Mutating a minibinder against an Asgard UBC core domain protein

The target is a UBC core domain-containing protein from the Asgard group: MSWEEGKELFKNHIADIIVRQSYKEWKLIDENDLTKGMYSTTTWRDGKTRVTEMTFNAGYPEMPPIIKVIPKPNNPCFDSEGYLHFAEFKSKLVWNRYKDHLNPLIYLIDELYSKYGLDLFFDLD

The starting design is a minibinder of 65 residues: LPRYYRGLSRVYIRAVDILVRRFVESGESESSIVRYFVFPAPDRKKRAVAFLVRDLIRKYRRRLQ

Predicted starting complex, target first:
Amino acid sequence: MSWEEGKELFKNHIADIIVRQSYKEWKLIDENDLTKGMYSTTTWRDGKTRVTEMTFNAGYPEMPPIIKVIPKPNNPCFDSEGYLHFAEFKSKLVWNRYKDHLNPLIYLIDELYSKYGLDLFFDLD
Amino acid sequence: LPRYYRGLSRVYIRAVDILVRRFVESGESESSIVRYFVFPAPDRKKRAVAFLVRDLIRKYRRRLQ
């Protein structure tokens, strides 16, 4: 799949998140360019407020989007600049299950909330 | 004429436009496309969403001729 085809697919997946309206805590990075992706501001379980950015990755959809968290979490899965590395993380396997047939960004968002303390802003229902 | 899509944001309308174009170009039926957007929409917005989606289907089907 070409870089242009992956970029178009990412744009479609962002559009799908917008139309679902159940992910209101995620906002567009650039309202005029959906390929820039989305961000969410949440308070993590350590009591710190962080911004999580989900942006287009040139290897999309074979690779997940780029995930960056600001300020950097104290967790070995994040590098010195706050980028999440999926190499040893179970979500790489989960990503491969859905990358071709679903909006995998929705599943990734749910995984981030359950594993990284972003769940403070999900409704209990 | 006033916009028929009462209560829908500009960003939402653009997102629907993108997806409807894709669905029409892939040959999806009108009922399938309308259901995709209307079913998850809030009840008070379902009518506006249906009007938007049907208008966009007609727009993109005309362009394929």

The site is largely helical. Target Ala15, Ile18 and Val19 form a hydrophobic patch, bordered by polar residues such as Lys11, Asn12 and Asp16 and by a loop carrying Glu31 and Asn32. The binder's first helix meets this surface with Val11, Tyr12, Arg14, Ala15, Ile18 and Leu19, and its second helix adds Tyr36 and Phe37. Both chains have an Ala15 and an Ile18, so watch which is meant.

All structures and binding effects described here are computed, not measured. Each round is judged against the parent sequence, the best design so far, and mutations are carried forward only when they improve on it.

In round 1, the Arg14Asn/Arg22Ser substitutions greatly enhance predicted affinity. On the first helix, binder Arg14 hydrogen-bonds to the backbone of target Glu31 and rests against Asn32, whereas asparagine only grazes Glu31 and Leu34. Binder position 22 has marginal contact with target Asn12 either way. These contacts do not explain the gain, and neither mutation can be credited alone. Both enter the parent sequence.

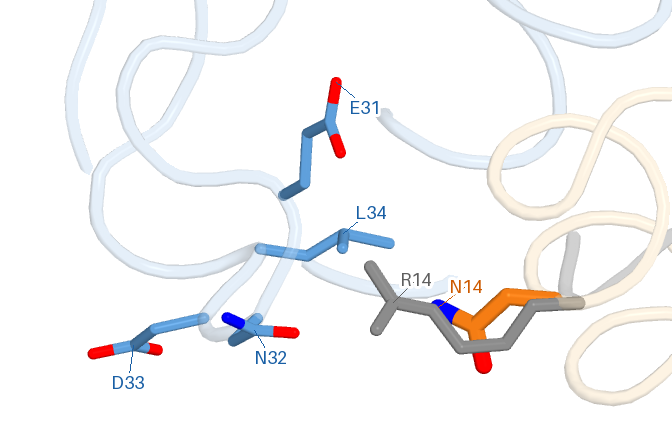
Arg14Asn, with the old side chain in gray, the new one in orange, and target Glu31, Asn32, Asp33 and Leu34 in blue. Only one of the repeated predictions is pictured each time, with dashes for its possible hydrogen bonds; a bond that most other predictions lack is treated as absent in the text.

In round 2, introducing Phe37Val decreases predicted affinity. Binder Phe37 leans on target Val19 from the second helix, and the shorter valine hardly reaches it. Binder Ile18 gains contact with target Lys11, but binder Leu19 loses target Asn12 and Ala15. Poorer coverage of the hydrophobic patch is the likely cost.

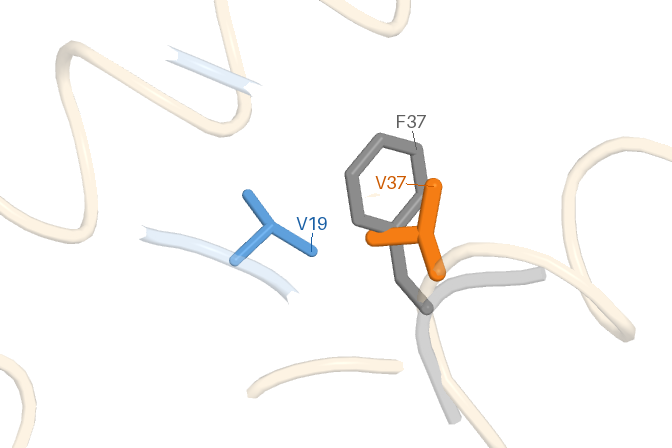
Phe37Val beside target Val19.

In round 3, the computed effect of Val11His/Tyr36Gly on binding is a large reduction. In the parent, binder Val11 sits against target Ile18 and Glu31, and binder Tyr36 hydrogen-bonds to target Asp16. The variant cannot be placed reliably on the target. Glycine cannot make that side-chain bond, and histidine is bulkier and more polar than valine, so either could be responsible.

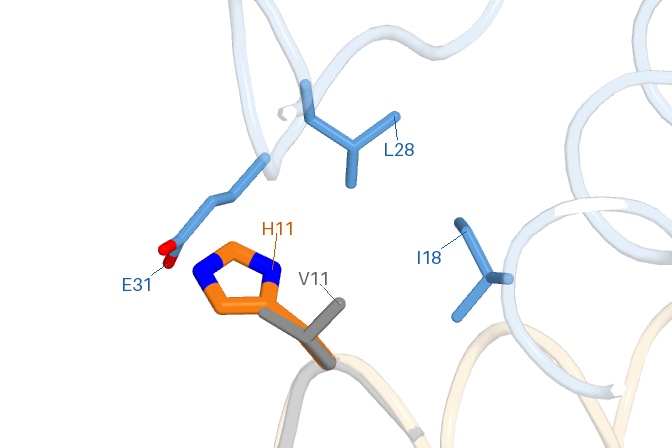
Val11His laid onto the parent's pose, with target Ile18, Leu28 and Glu31.

In round 4, the Phe37Trp substitution sharply reduces predicted affinity. No dependable bound arrangement emerges to show what becomes of the contact with target Val19. Taken with the valine result, this suggests a need for a particular size: valine falls short, while tryptophan may be too large.

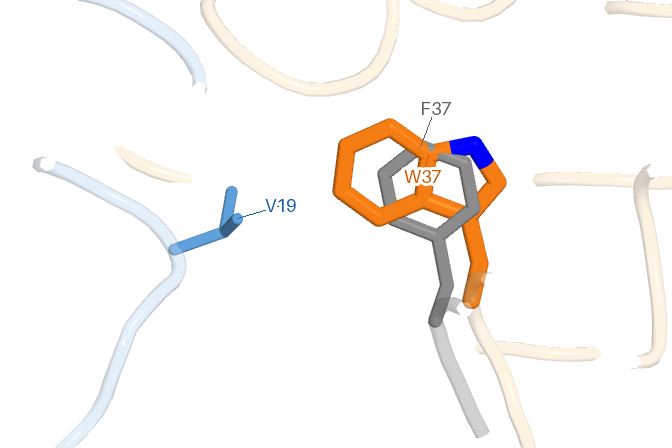
Phe37Trp beside target Val19.

In round 5, introducing Leu19His greatly decreases modelled affinity. Binder Leu19 lies at the center of the interface, against target Asn12, Ala15, Asp16 and Val19. The variant's placement is uncertain, but burying a polar ring where a flexible hydrocarbon sat is probably costly.

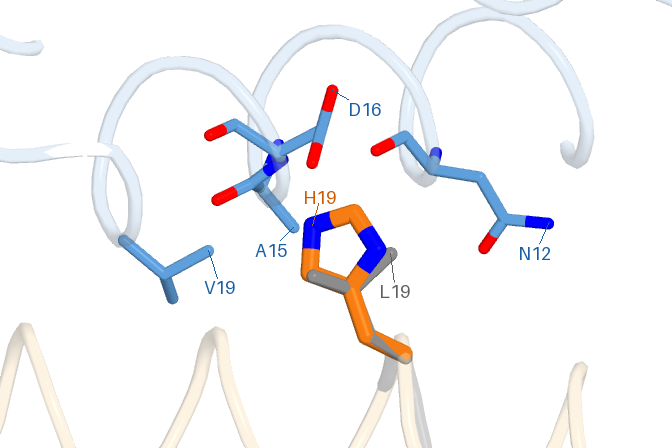
Leu19His laid onto the parent's pose, with target Asn12, Ala15, Asp16 and Val19.

In round 6, the predicted effect of Leu19Phe on binding is a large reduction, again without a trustworthy complex. Phenylalanine is hydrophobic, so polarity cannot explain both losses at this position. More likely, a flat ring fits poorly where branched leucine nestles against the target helix.

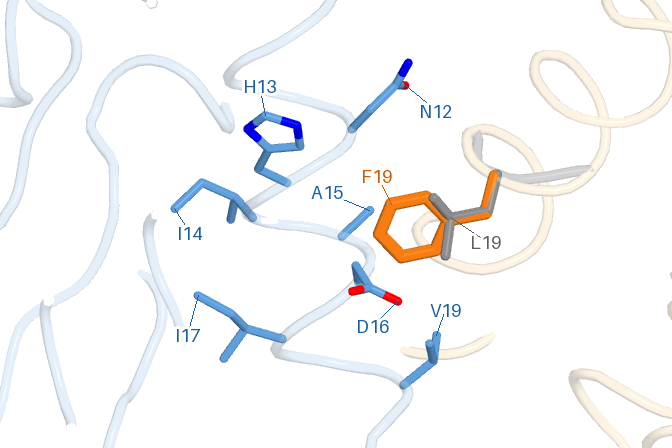
Leu19Phe laid onto the parent's pose, with target Asn12 through Ile17 and Val19.

In round 7, the Ala15Glu/Phe37Val substitutions strongly reduce predicted affinity and leave the binding mode unresolved. Binder Ala15 tucks against target Ala15 and Ile18, where glutamate would bring both bulk and charge. Phe37Val alone does less harm, which suggests that the glutamate adds to the damage.

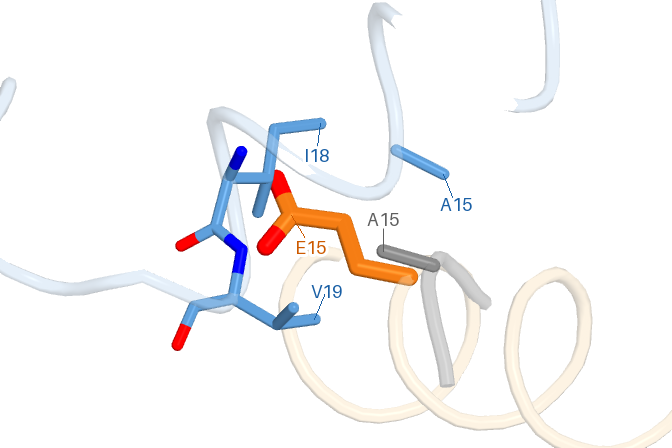
Ala15Glu laid onto the parent's pose, with target Ala15, Ile18 and Val19.

In round 8, introducing Tyr12Val greatly decreases computed affinity. Binder Tyr12 reaches from the first helix to target Val19, while valine makes no consistent contact with the target. As at binder position 37, shortening an aromatic side chain appears to uncover part of the patch.

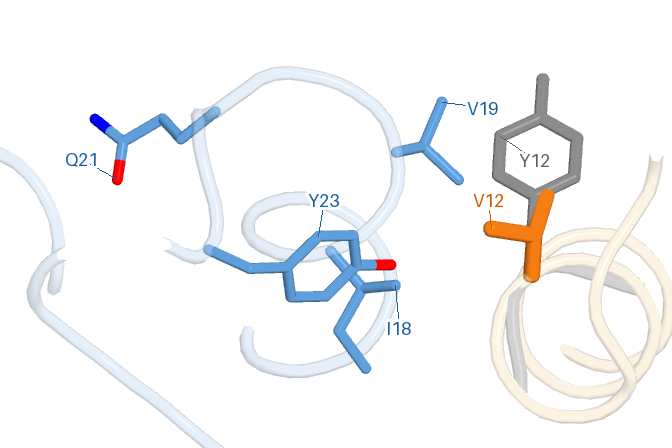
Tyr12Val with target Ile18, Val19, Gln21 and Tyr23.

In round 9, the modelled effect of Val16Leu on binding is a large reduction. Binder Val16, on the first helix, only brushes target Val19. Leucine presses against it, and binder Tyr12 gains contact with target Gln21. The contacts do not explain this loss, a reminder that touching more of the target need not make a better design.

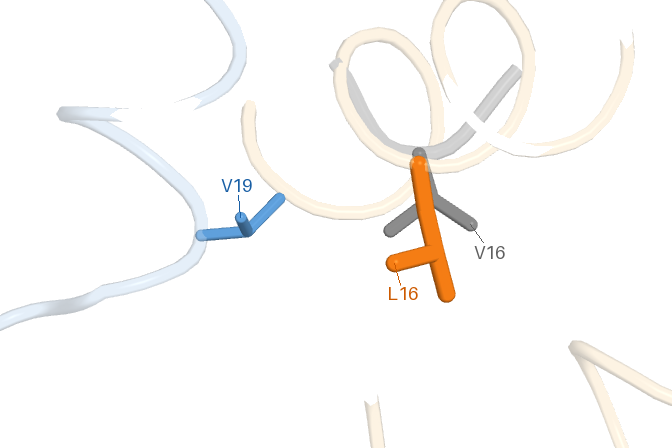
Val16Leu beside target Val19.

In round 10, the Pro40His substitution enhances predicted affinity. On the second helix, binder Pro40 only skims target Gln21, whereas histidine lies against target Arg20. Binder Tyr36 also gains a hydrogen bond to Arg20, and binder Ile18 meets target Lys11, although binder Tyr12 eases away from target Val19. Engaging Arg20 plausibly supplies the benefit, and removing proline may also relax the helix. Pro40His joins the parent sequence.

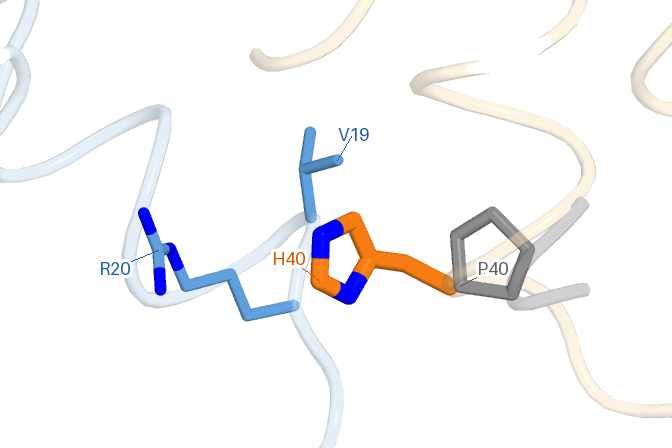
Pro40His with target Val19 and Arg20.

In round 11, introducing Tyr12Val into this new parent decreases predicted affinity. Binder Tyr12 now makes only light contact with target Ile18, Val19 and Gln21, and valine keeps just the touch on Ile18. The penalty is smaller than in round 8, consistent with a tyrosine that matters less here but still contributes.

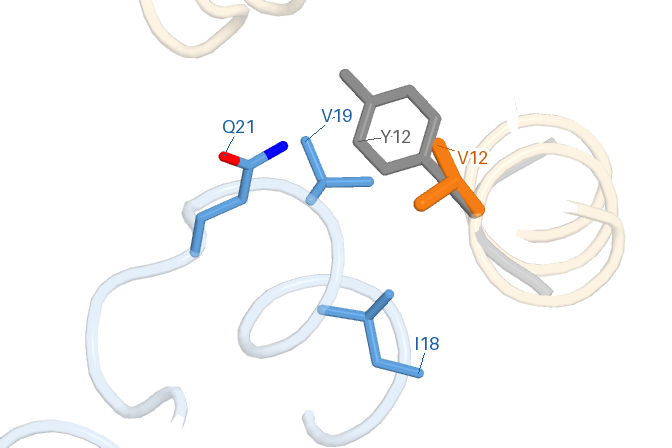
Tyr12Val with target Ile18, Val19 and Gln21.

In round 12, the computed effect of Tyr36Phe/Val38Arg on binding is a large reduction. Phenylalanine rests against target Arg20 but lacks the hydroxyl that bonds to Asp16 and Arg20. Binder position 38 makes no lasting target contact as either residue. Binder Tyr12 regains target Val19, while binder Val11, Ile18 and Leu19 lose target Ile18, Lys11 and Asn12, respectively. The missing hydroxyl is a likely cause, though this pair cannot isolate it.

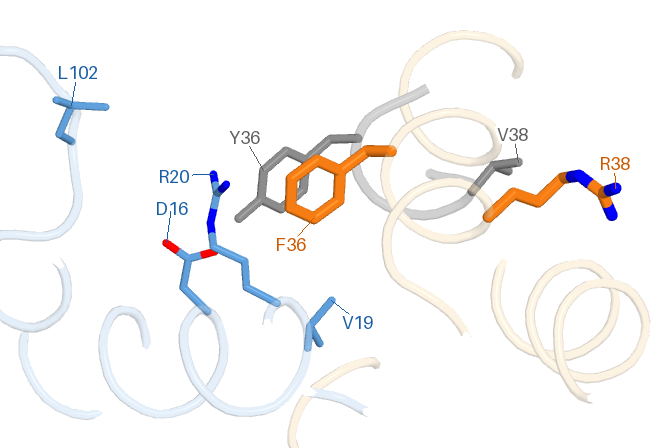
Tyr36Phe/Val38Arg with target Asp16, Val19, Arg20 and Leu102.

In round 13, the Leu19Phe/Phe37Val substitutions greatly reduce predicted affinity. Binder Phe19 keeps target Asp16 and Val19 but loses Asn12 and Ala15, while binder Val37 still contacts target Val19. Binder Val11 also loses target Ile18, and binder Ile18 loses target Lys11. Each mutation is unfavorable alone in the earlier parent, and enlarging one side chain while shrinking the other apparently does not restore the fit.

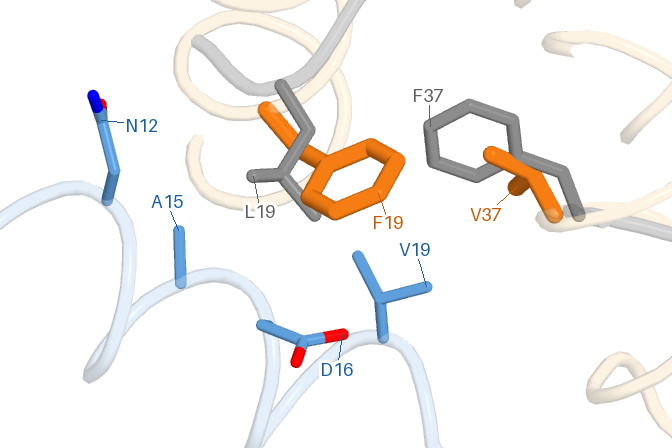
Leu19Phe/Phe37Val with target Asn12, Ala15, Asp16 and Val19.

In round 14, introducing Tyr36Phe alone greatly decreases modelled affinity. The ring stays against target Arg20, but the hydrogen bonds to Asp16 and Arg20 disappear, and binder Leu19 loses target Asn12. Only the hydroxyl has been removed, so this is good evidence that its link to these charged residues matters. Its loss could also suffice to explain round 12.

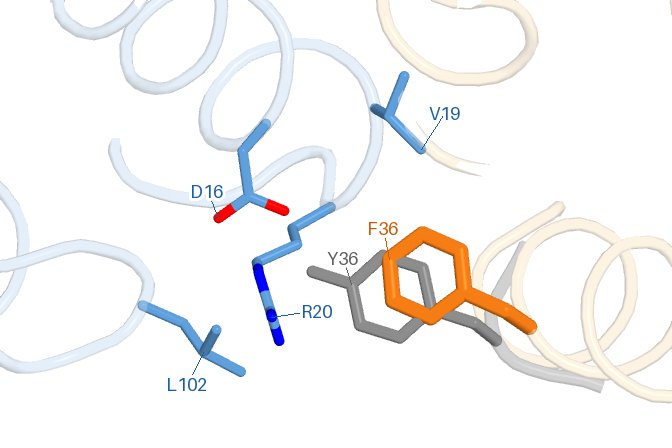
Tyr36Phe with target Asp16, Val19, Arg20 and Leu102.

In round 15, the predicted effect of Tyr12Ser/Tyr36Trp on binding is a large reduction, with no well-defined complex. Serine is probably too short to keep binder Tyr12's light contacts, and tryptophan lacks the hydroxyl that binder Tyr36 offers target Asp16 and Arg20. Both readings fit earlier rounds, but their shares cannot be separated.

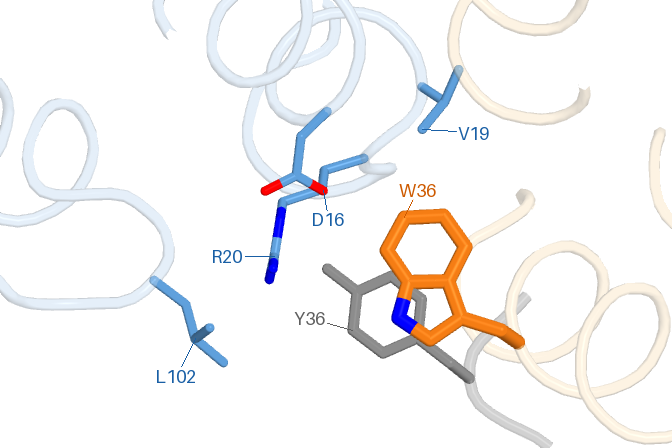
Tyr36Trp with target Asp16, Val19, Arg20 and Leu102.

In round 16, the Arg10Gln substitution is roughly neutral for predicted affinity. Binder Arg10, on the first helix, forms a salt bridge with target Glu31, whereas glutamine holds no stable contact. The bridge seems to add little, perhaps because water competes for both charges. The parent sequence keeps Arg10.

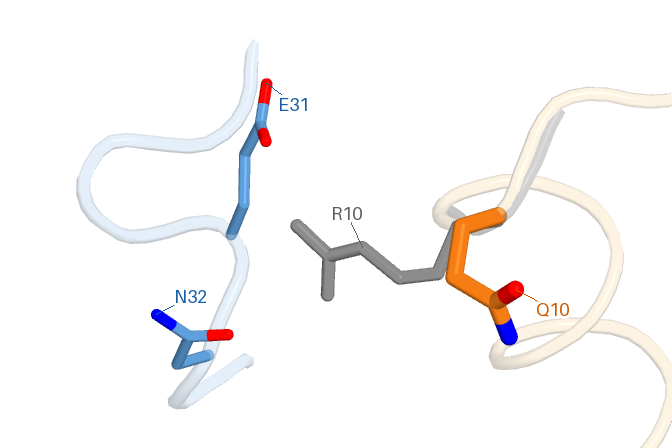
Arg10Gln with target Glu31 and Asn32.

In round 17, introducing Ala15Tyr sharply decreases computed affinity. The variant has no reliable position on the target. Alanine's methyl group fits against target Ala15 and Ile18, and a large ring there would probably hold the two helices apart.

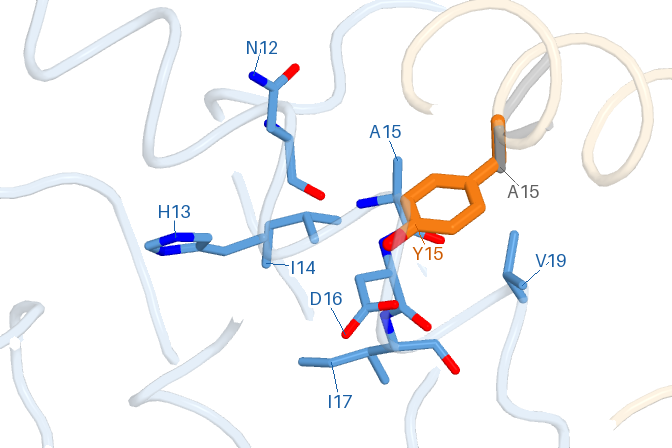
Ala15Tyr laid onto the parent's pose, with target Asn12 through Ile17 and Val19.

In round 18, the modelled effect of Tyr12His/Ala15Val on binding is a large reduction, and the bound geometry is uncertain. Even valine may crowd target Ala15 and Ile18. However, histidine also changes the binder's light contact around target Val19 and Gln21, so the loss cannot be assigned to either mutation.

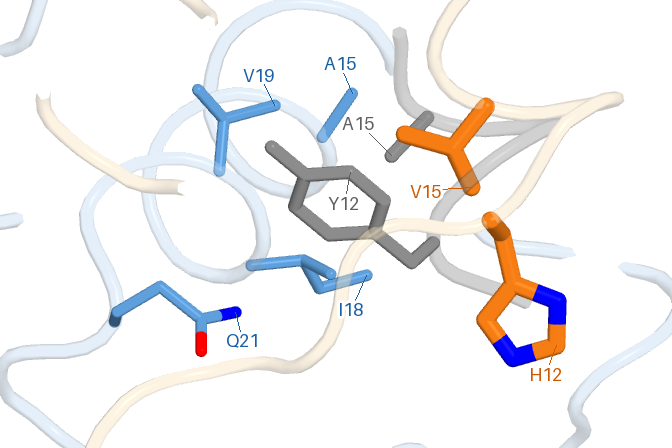
Tyr12His/Ala15Val laid onto the parent's pose, with target Ala15, Ile18, Val19 and Gln21.

The best design is the one from round 10, carrying Arg14Asn/Arg22Ser/Pro40His. It is predicted to bind far better than the starting design, and its interface is modelled with confidence.

Its sequence is: LPRYYRGLSRVYINAVDILVRSFVESGESESSIVRYFVFHAPDRKKRAVAFLVRDLIRKYRRRLQ

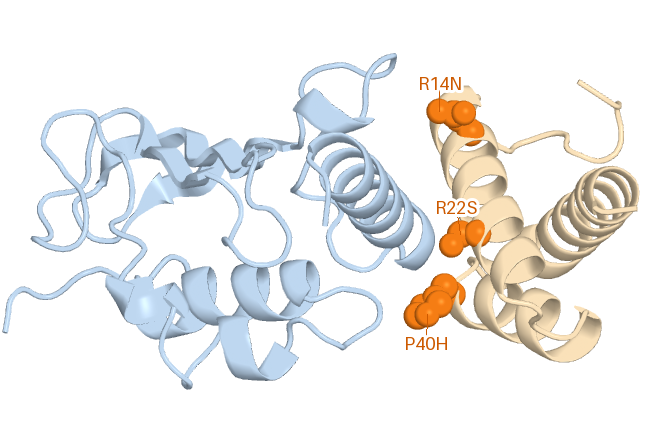
The final complex, with the target in pale blue, the binder in pale orange, and the Arg14Asn, Arg22Ser and Pro40His side chains as orange spheres.

The predictions favor a binder that fits closely over target Ala15, Ile18 and Val19. On the binder's first helix, that means a small alanine at 15 and a branched leucine at 19, flanked by hydrophobic Val11 and Ile18, with tyrosine preferred to valine at 12. On its second helix, they favor Phe37 over target Val19, a Tyr36 hydroxyl bonded to target Asp16 and Arg20, and His40 against that same arginine. Binder Asn14 and Ser22 are favored as a pair over the original arginines, while the Arg10 salt bridge appears dispensable.

The binder changes to avoid, by the same predictions, are added bulk at 15 or 16, a ring at 19, a smaller or larger replacement for Phe37, and loss of the hydroxyl at 36.